Student: What is the target, and where does the binder sit?

Tutor: It is a DUF2314 domain-containing protein from Weeksellaceae, possibly just one domain of it. An 86-residue minibinder starts out lying across a helix and neighboring loops. Every structure and effect here is a prediction, with no measured binding data behind it.

Student: The target sequence is MKYTFLAIAFATLLSSCGKKTEDAGVNAYKGLDKQKQEHKDLDSIGKEAQQTFDDFKLALSMKDTTTTNFMIQQKYQIPKSELKEGIWVSDIVNDNDTFKGIVNSTPQYIKELKVGDTITIDPNKIGDWMYYKGDKMIGGFTIKYLRSKLDDKQRAEFDKQYKVKFED

The starting binder is MKKPEYAPVIRVDDDEIELLVEDDDDDIRIVVPKSSFKPNMQFSGLTGRLTAKVTWEGHEYLVELSPFPDEDSDRPSYAAYVERLD

Modelled complex:
Amino acid sequence: MKYTFLAIAFATLLSSCGKKTEDAGVNAYKGLDKQKQEHKDLDSIGKEAQQTFDDFKLALSMKDTTTTNFMIQQKYQIPKSELKEGIWVSDIVNDNDTFKGIVNSTPQYIKELKVGDTITIDPNKIGDWMYYKGDKMIGGFTIKYLRSKLDDKQRAEFDKQYKVKFED
Amino acid sequence: MKKPEYAPVIRVDDDEIELLVEDDDDDIRIVVPKSSFKPNMQFSGLTGRLTAKVTWEGHEYLVELSPFPDEDSDRPSYAAYVERLD
């Protein structure tokens, strides 16, 4: 059972965006500061994930039967852009402290990668990591941050698509 | 090559959006089909951060949409992050 991070919010947001002409100009200027702040917050979260990666390593090495779905997100530079694309990999293996994983979803902009490719993890490029312990997501810092911006109805809908429980 | 811009979305229709971009002291209006937007894994699709590549008047742009609450509407408003790629 794998979660597809690409599809869920895409369908919801386009439906919300969609049905009538509206003049968003003045309100969208208010949104610019919020978007800028979200970029800053996500950068800080990426650094937190890097700083706590030892927790992920420890959990993986313990081979506890209650832990599953170990995944790492590695950031790649989008060609000609200042943006980076986060690529989630699964099936994580540790080879003498060199971590490798398998690309879990089709990249949007990084053409040299495809689902099923093996990549080597550069710890300085980690943007997030996660695993499940029982029915809880451990790590998943970007996922939890973005979930926290949803209202109660949106969070309830979001949570139906996961087999884990989130803390409110 | 231009610096990235945080740009307002000034119109949302059934099939497209229009954003206002300042380029070299001029305002440029870029129209992007909604069908061009796809989830951006860098920010997770969970917030509906969506990206599109669009060719407009001979240039290629990368556009990222961000929804935010709108006090005057039951629907979210949008802001854009825009970068010229050529």

Trial 1 makes K38L/L50V/L62W in the binder. Lys38 hardly reaches the target, Leu50 packs against target Phe10 and Leu14, and Leu62 against Ile78, Leu83 and Tyr109.

Tutor: This is predicted to impair binding, and no reliable pose emerges. Tryptophan may be too bulky there, though any of the three could be responsible. The start remains the baseline, our best design so far. Throughout, mutated residues are the binder's and their partners the target's.

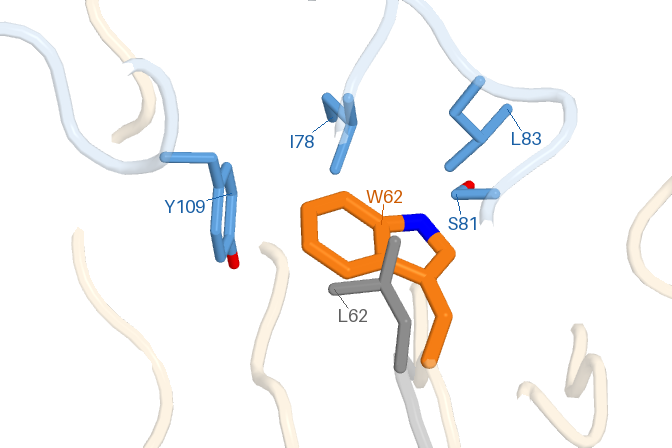
L62W, overlaid on the earlier pose (old side chain gray, new orange), sits near target Ile78, Leu83 and Tyr109 (blue). These views use one predicted model apiece and draw its polar contacts as dashes; the description keeps to bonds found in a majority of the models.

Student: Trial 2 is V12Q/G48E/K53I. Val12 rests on Cys17, Gly48 grazes Leu13, and Lys53 lies against Tyr109.

Tutor: The predicted effect is positive, so all three carry forward. The pose shifts: Gln12 has no stable partner, Glu48 meets Leu146, and Ile53 keeps Tyr109. A nonpolar side chain plausibly suits that ring.

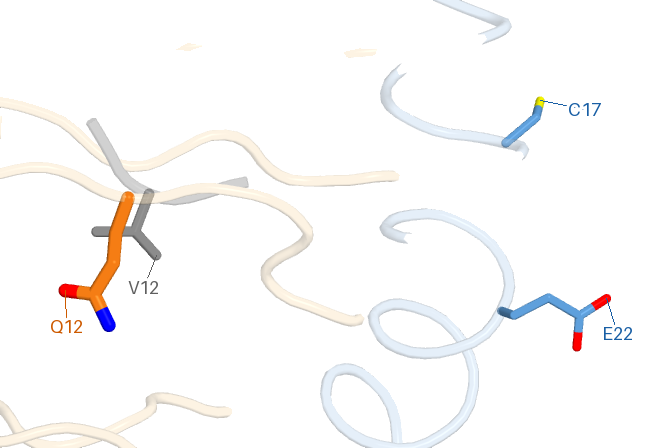
V12Q is shown with target Cys17 and Glu22.

Student: What about P4F/L62F? Pro4 touches Glu82, and Leu62 touches Leu83 and Tyr109.

Tutor: They are predicted to be tolerated, leaving the baseline unchanged. In a shifted pose, Phe62 adds Ile78 while Phe4 nearly loses Glu82, so gain and loss may cancel.

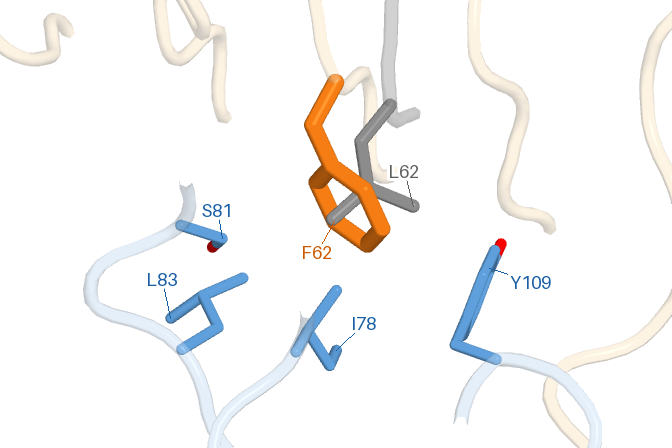
L62F is shown with target Ile78, Leu83 and Tyr109.

Student: Trial 4 is I10E/F43V/S44I. Ile10 brushes Ala24 and Ala28, Phe43 brushes Ser105, and Ser44 has no regular partner.

Tutor: The predicted effect is neutral, and none is kept. Glu10 forms a backbone hydrogen bond with Ala24, Val43 loses contact, and Ile44 just reaches Phe158 and Tyr162. Probably little was at stake in such light contacts.

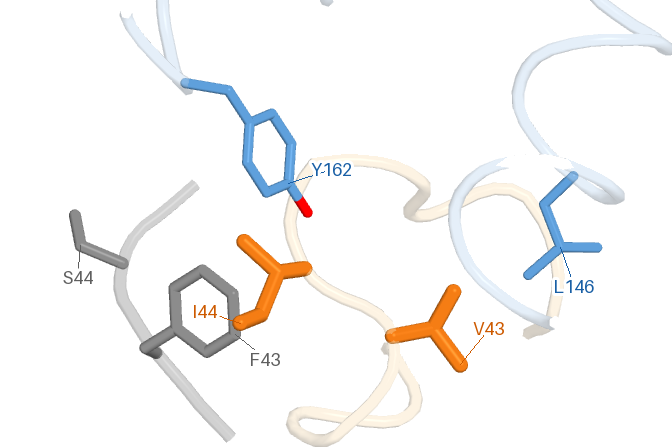
F43V/S44I is shown with target Leu146 and Tyr162.

Student: And P8K/K38R? Pro8 sits against Ala28 and Tyr29, and Lys38 against Gln108.

Tutor: The pair is predicted to be severely damaging, and no dependable pose remains. Flexible, charged lysine may replace a compact nonpolar ring poorly, but Arg38 could contribute.

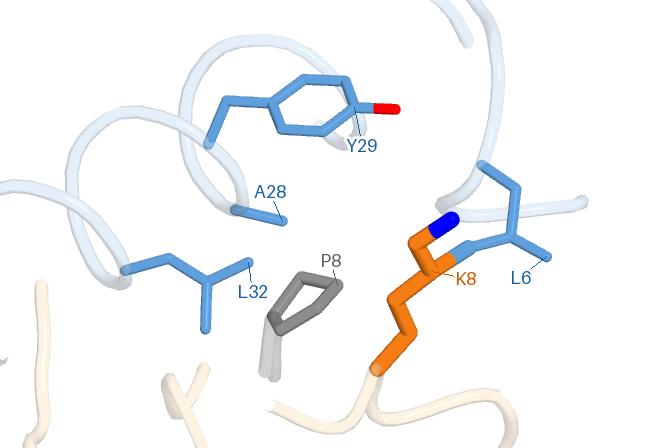
P8K is shown with target Ala28, Tyr29 and Leu32.

Student: Trial 6 is Y6Q/P39L/F43Q. Tyr6 lies along Gln35, Lys36 and His39, hydrogen-bonding to the histidine. Pro39 skims Gln108, and Phe43 skims Ser105.

Tutor: The predicted effect is negative. The binder sits differently, with Gln6 detached, Leu39 on Leu42, and Gln43 faintly touching Thr21, Leu146 and Leu150. Losing tyrosine's broad contact with the helix is a likely cost.

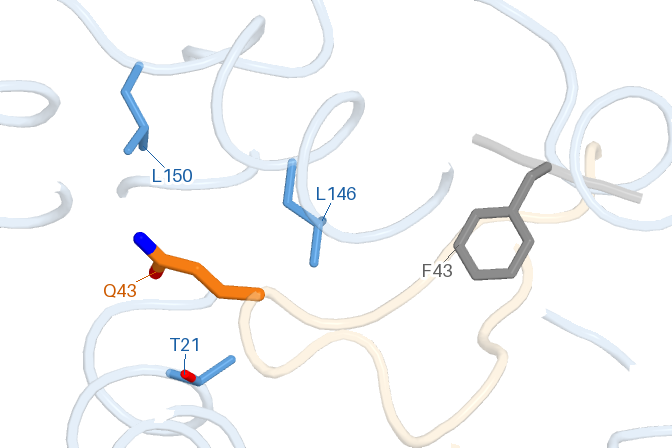
F43Q is shown with target Thr21, Leu146 and Leu150.

Student: How does M41T/F43E fare? Met41 has no lasting contact, and Phe43 only brushes Ser105.

Tutor: It is predicted to be tolerated, and the baseline stands. Neither replacement engages the target, suggesting these side chains contribute little in this pose.

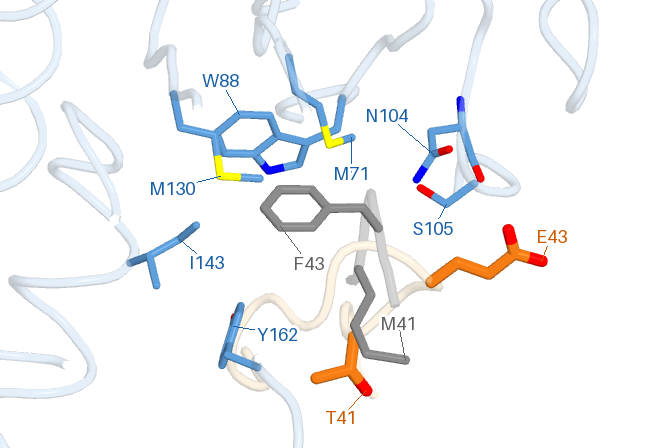
M41T/F43E is shown with target Trp88, Ser105, Ile143 and Tyr162.

Student: Trial 8 is L46P/A79S. Leu46 contacts Ile143 and Tyr162, and Ala79 contacts Gly31, Leu32 and Gln35.

Tutor: These are predicted to improve binding and join the baseline. The pose shifts, bringing Pro46 against Phe10, Leu150 and Phe158. Ser79 hydrogen-bonds to Gln35 and the Gly31 backbone. Its small hydroxyl seems suited to this close approach to the helix, while proline may stiffen its loop.

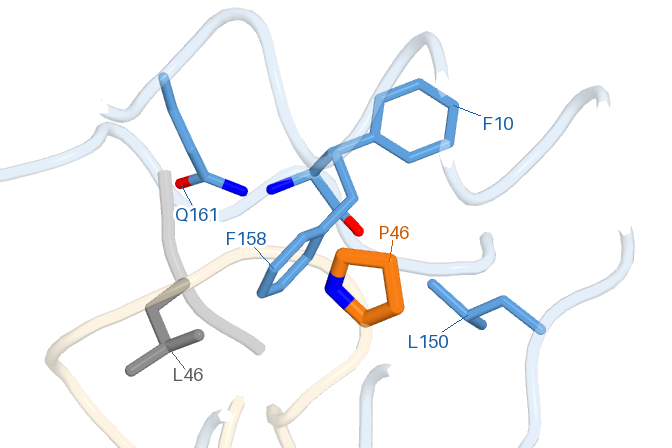
L46P is shown with target Phe10, Leu150 and Phe158.

Student: What of V9R/R11T/K34D? Arg11 packs against Thr21, Val9 grazes Ala24 and Ala28, and Lys34 grazes Ser15 and Ser16.

Tutor: The predicted effect is strongly negative. In a different pose, Arg9 scarcely reaches Phe10 and Thr21, while Thr11 and Asp34 have no partners. The few lost contacts hardly explain so large a drop.

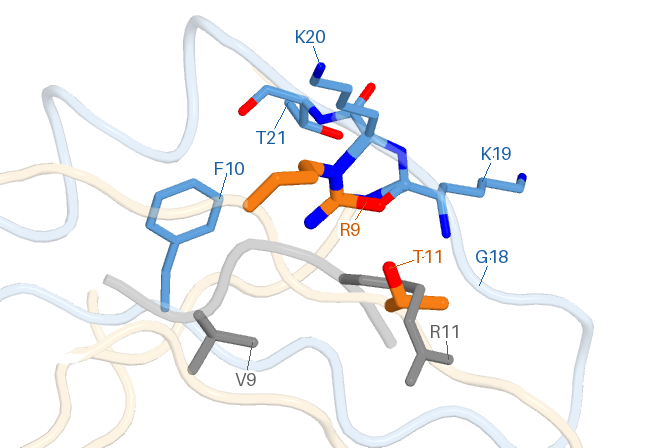
V9R/R11T is shown with target Phe10, Lys19 and Thr21.

Student: Trial 10 is L50A/R75Q/L85Q. Leu50 brushes Thr12, Arg75 touches Ser16 and forms a salt bridge with Glu22, and Leu85 rests on Lys80 and Ser81.

Tutor: This is predicted to impair binding greatly. Ala50 grazes Leu13, Gln75 almost loses Glu22, and Gln85 hydrogen-bonds to the Lys80 backbone but leaves Ser81. Binder Ser73 also loses its bond to Glu22, so a looser hold on that loop may matter.

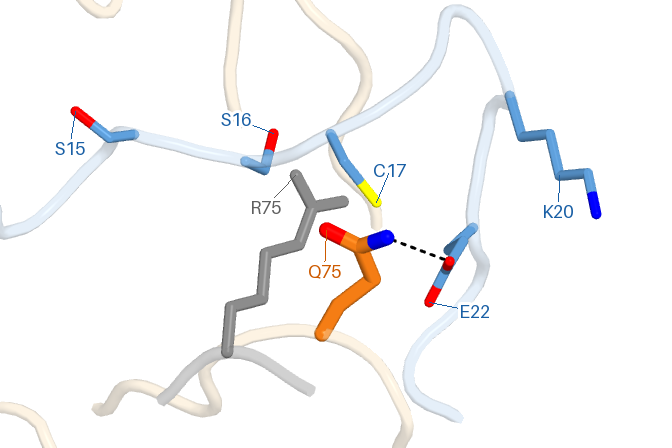
R75Q is shown with target Ser16, Lys20 and Glu22.

Student: And E64L/R75Y/L85R? Glu64 hydrogen-bonds to Gln35 and His39, Arg75 pairs with Glu22, and Leu85 touches Lys80 and Ser81.

Tutor: They are predicted to be highly damaging. The pose shifts, Tyr75 engages Lys20 and Glu22, and Arg85 bonds to the Pro79 backbone. Leu64 meets Leu83 but cannot make glutamate's side-chain hydrogen bonds, which may outweigh the gains.

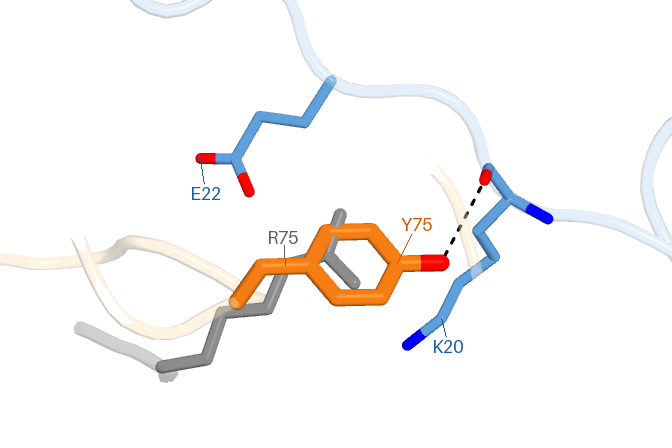
R75Y is shown with target Lys20 and Glu22.

Student: Trial 12 is Y6D/N40K/E83R. Tyr6 lies on Gln35, Lys36 and His39, Asn40's backbone bonds to Gln108, and Glu83 hydrogen-bonds to Ser81 and the Glu82 backbone.

Tutor: The predicted effect is sharply negative. The binder adopts another pose, with Asp6 detached, Lys40 bonded to Thr106 and Arg83 grazing Val115. Reversing the charge beside Glu82 sounds attractive, but the hydrogen bonds there vanish, as does Tyr6's packing.

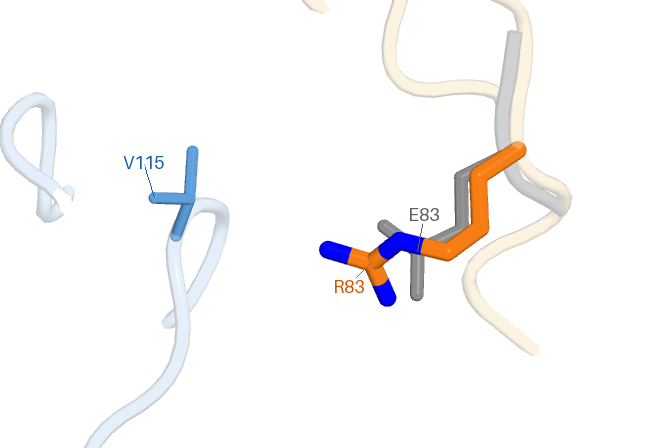
E83R is shown with target Val115.

Student: What about D74E/R75F? Asp74 has no stable contact, and Arg75 touches Ser16 and pairs with Glu22.

Tutor: The pair is predicted to be advantageous and is kept. With a shift in pose, both backbones bond to Glu22, Phe75 covers Lys20, Thr21 and Glu22, and binder Asp13 gains a salt bridge to Lys19. Packing seems able to replace arginine's charge pairing. Similar Tyr75 fared badly, perhaps because of its companion mutations.

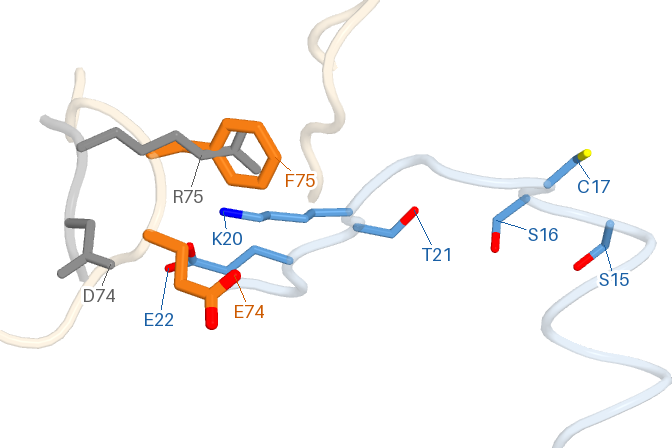
D74E/R75F is shown with target Lys20, Thr21 and Glu22.

Student: Trial 14 is M41G/F43L/G45L. Met41 now touches Gln108, Phe43 touches Ile143 and Leu146, and Gly45 has no regular partner.

Tutor: This is predicted to improve binding and becomes the baseline. Gly41 loses contact, but Leu43 meets Ile143 and Tyr162, bonding to the latter through its backbone, and Leu45 reaches Phe158. Binder Pro46 and Thr47 gain contacts too. The leucines likely help cover this hydrophobic patch.

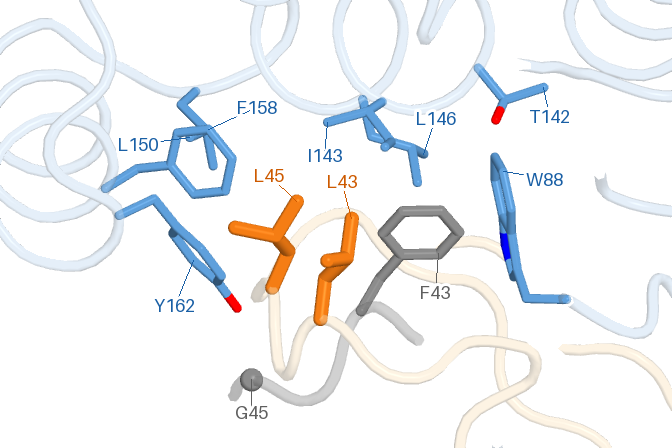
F43L/G45L is shown with target Ile143, Phe158 and Tyr162.

Student: And I10D/D15Y? Ile10 shares a backbone hydrogen bond with Ala24, and Asp15 forms a salt bridge with Lys19.

Tutor: The predicted effect is negative. Asp10 retains the backbone bond, while Tyr15 loses the target. Since an acid at position 10 was tolerated earlier, the missing salt bridge is the likelier cause.

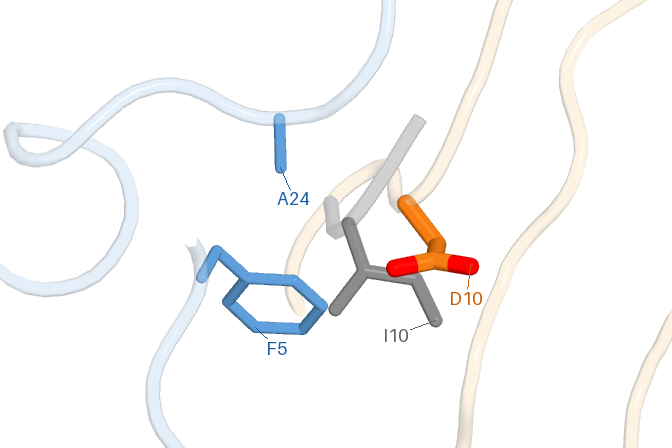
I10D is shown with target Phe5 and Ala24.

Student: Trial 16 is D13S/E18T/T47E. Asp13 pairs with Lys19 and touches Thr21, and Glu18 has no partner. Thr47 bonds to the Leu146 backbone and packs against Lys149 and Leu150.

Tutor: These are predicted to be damaging. The pose shifts, and Ser13 keeps the packing without the salt bridge. Thr18 stays free, and Glu47 loses contact. Either loss could matter.

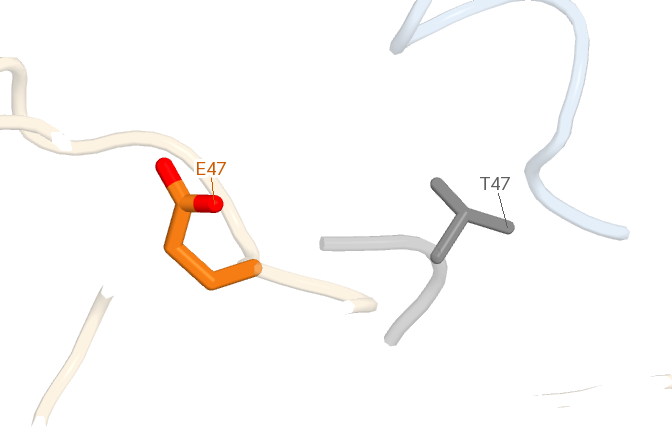
T47E is shown with no target residue close enough to draw.

Student: How about N40S/T47E? Asn40 brushes Gln108, and Thr47 holds Leu146, Lys149 and Leu150.

Tutor: This is predicted to impair binding. Ser40 still brushes Gln108, while Glu47 bonds to Gln154 instead of threonine's partners. Both trials containing T47E lose ground, suggesting that a short hydrogen-bond donor fits better.

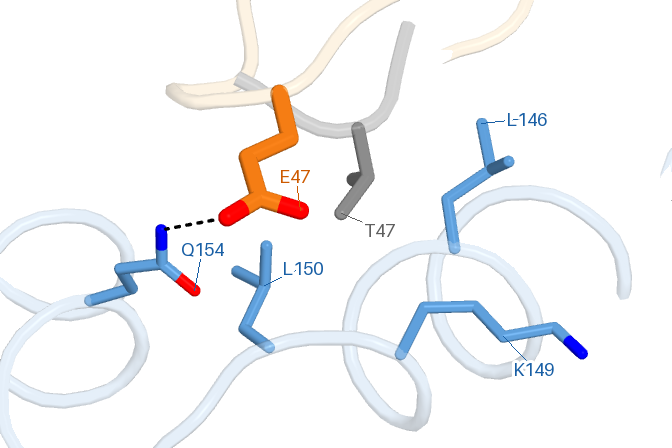
T47E is shown with target Leu146, Lys149, Leu150 and Gln154.

Student: Which design is best overall?

Tutor: The one from trial 14, carrying V12Q/M41G/F43L/G45L/L46P/G48E/K53I/D74E/R75F/A79S. It is predicted to bind far better than the start, with a confidently modelled interface.

Its sequence is MKKPEYAPVIRQDDDEIELLVEDDDDDIRIVVPKSSFKPNGQLSLPTERLTAIVTWEGHEYLVELSPFPDEDSEFPSYSAYVERLD

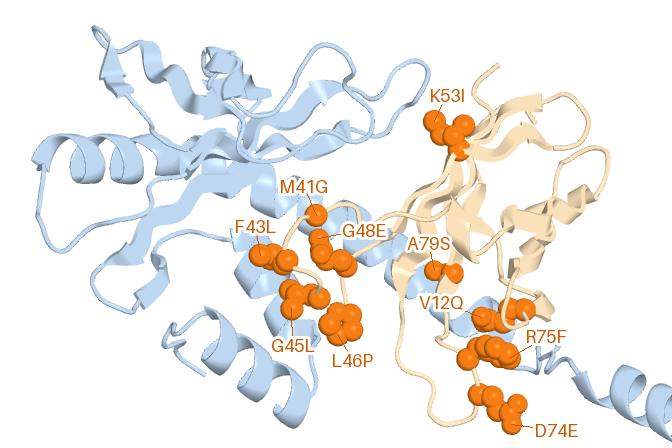
The final complex shows the target in pale blue, the binder in pale orange and changed side chains as orange spheres.

Student: What does this target want from a binder?

Tutor: Mutations always came in groups, so individual roles are inferred. Along the target's Ala28 to His39 helix, the predictions favor compact Pro8, aromatic Tyr6, and hydrogen bonding from Glu64 and Ser79. They favor nonpolar Leu43, Leu45 and Pro46 on the patch of target Ile143, Leu150, Phe158 and Tyr162, with Thr47 bonding at its edge.

The target's Lys19 to Glu22 loop suits acids at binder positions 13 and 15 and phenylalanine at 75. Binder Ile53 and Leu62 supply nonpolar contacts to target Tyr109, Ile78 and Leu83, while Glu83 and Leu85 hold the loop around target Ser81.

The predictions argue against small polar replacements for Tyr6, lysine at 8, glutamate at 47, and giving up the side-chain hydrogen bonds at 64 and 83 or the salt bridges to target Lys19.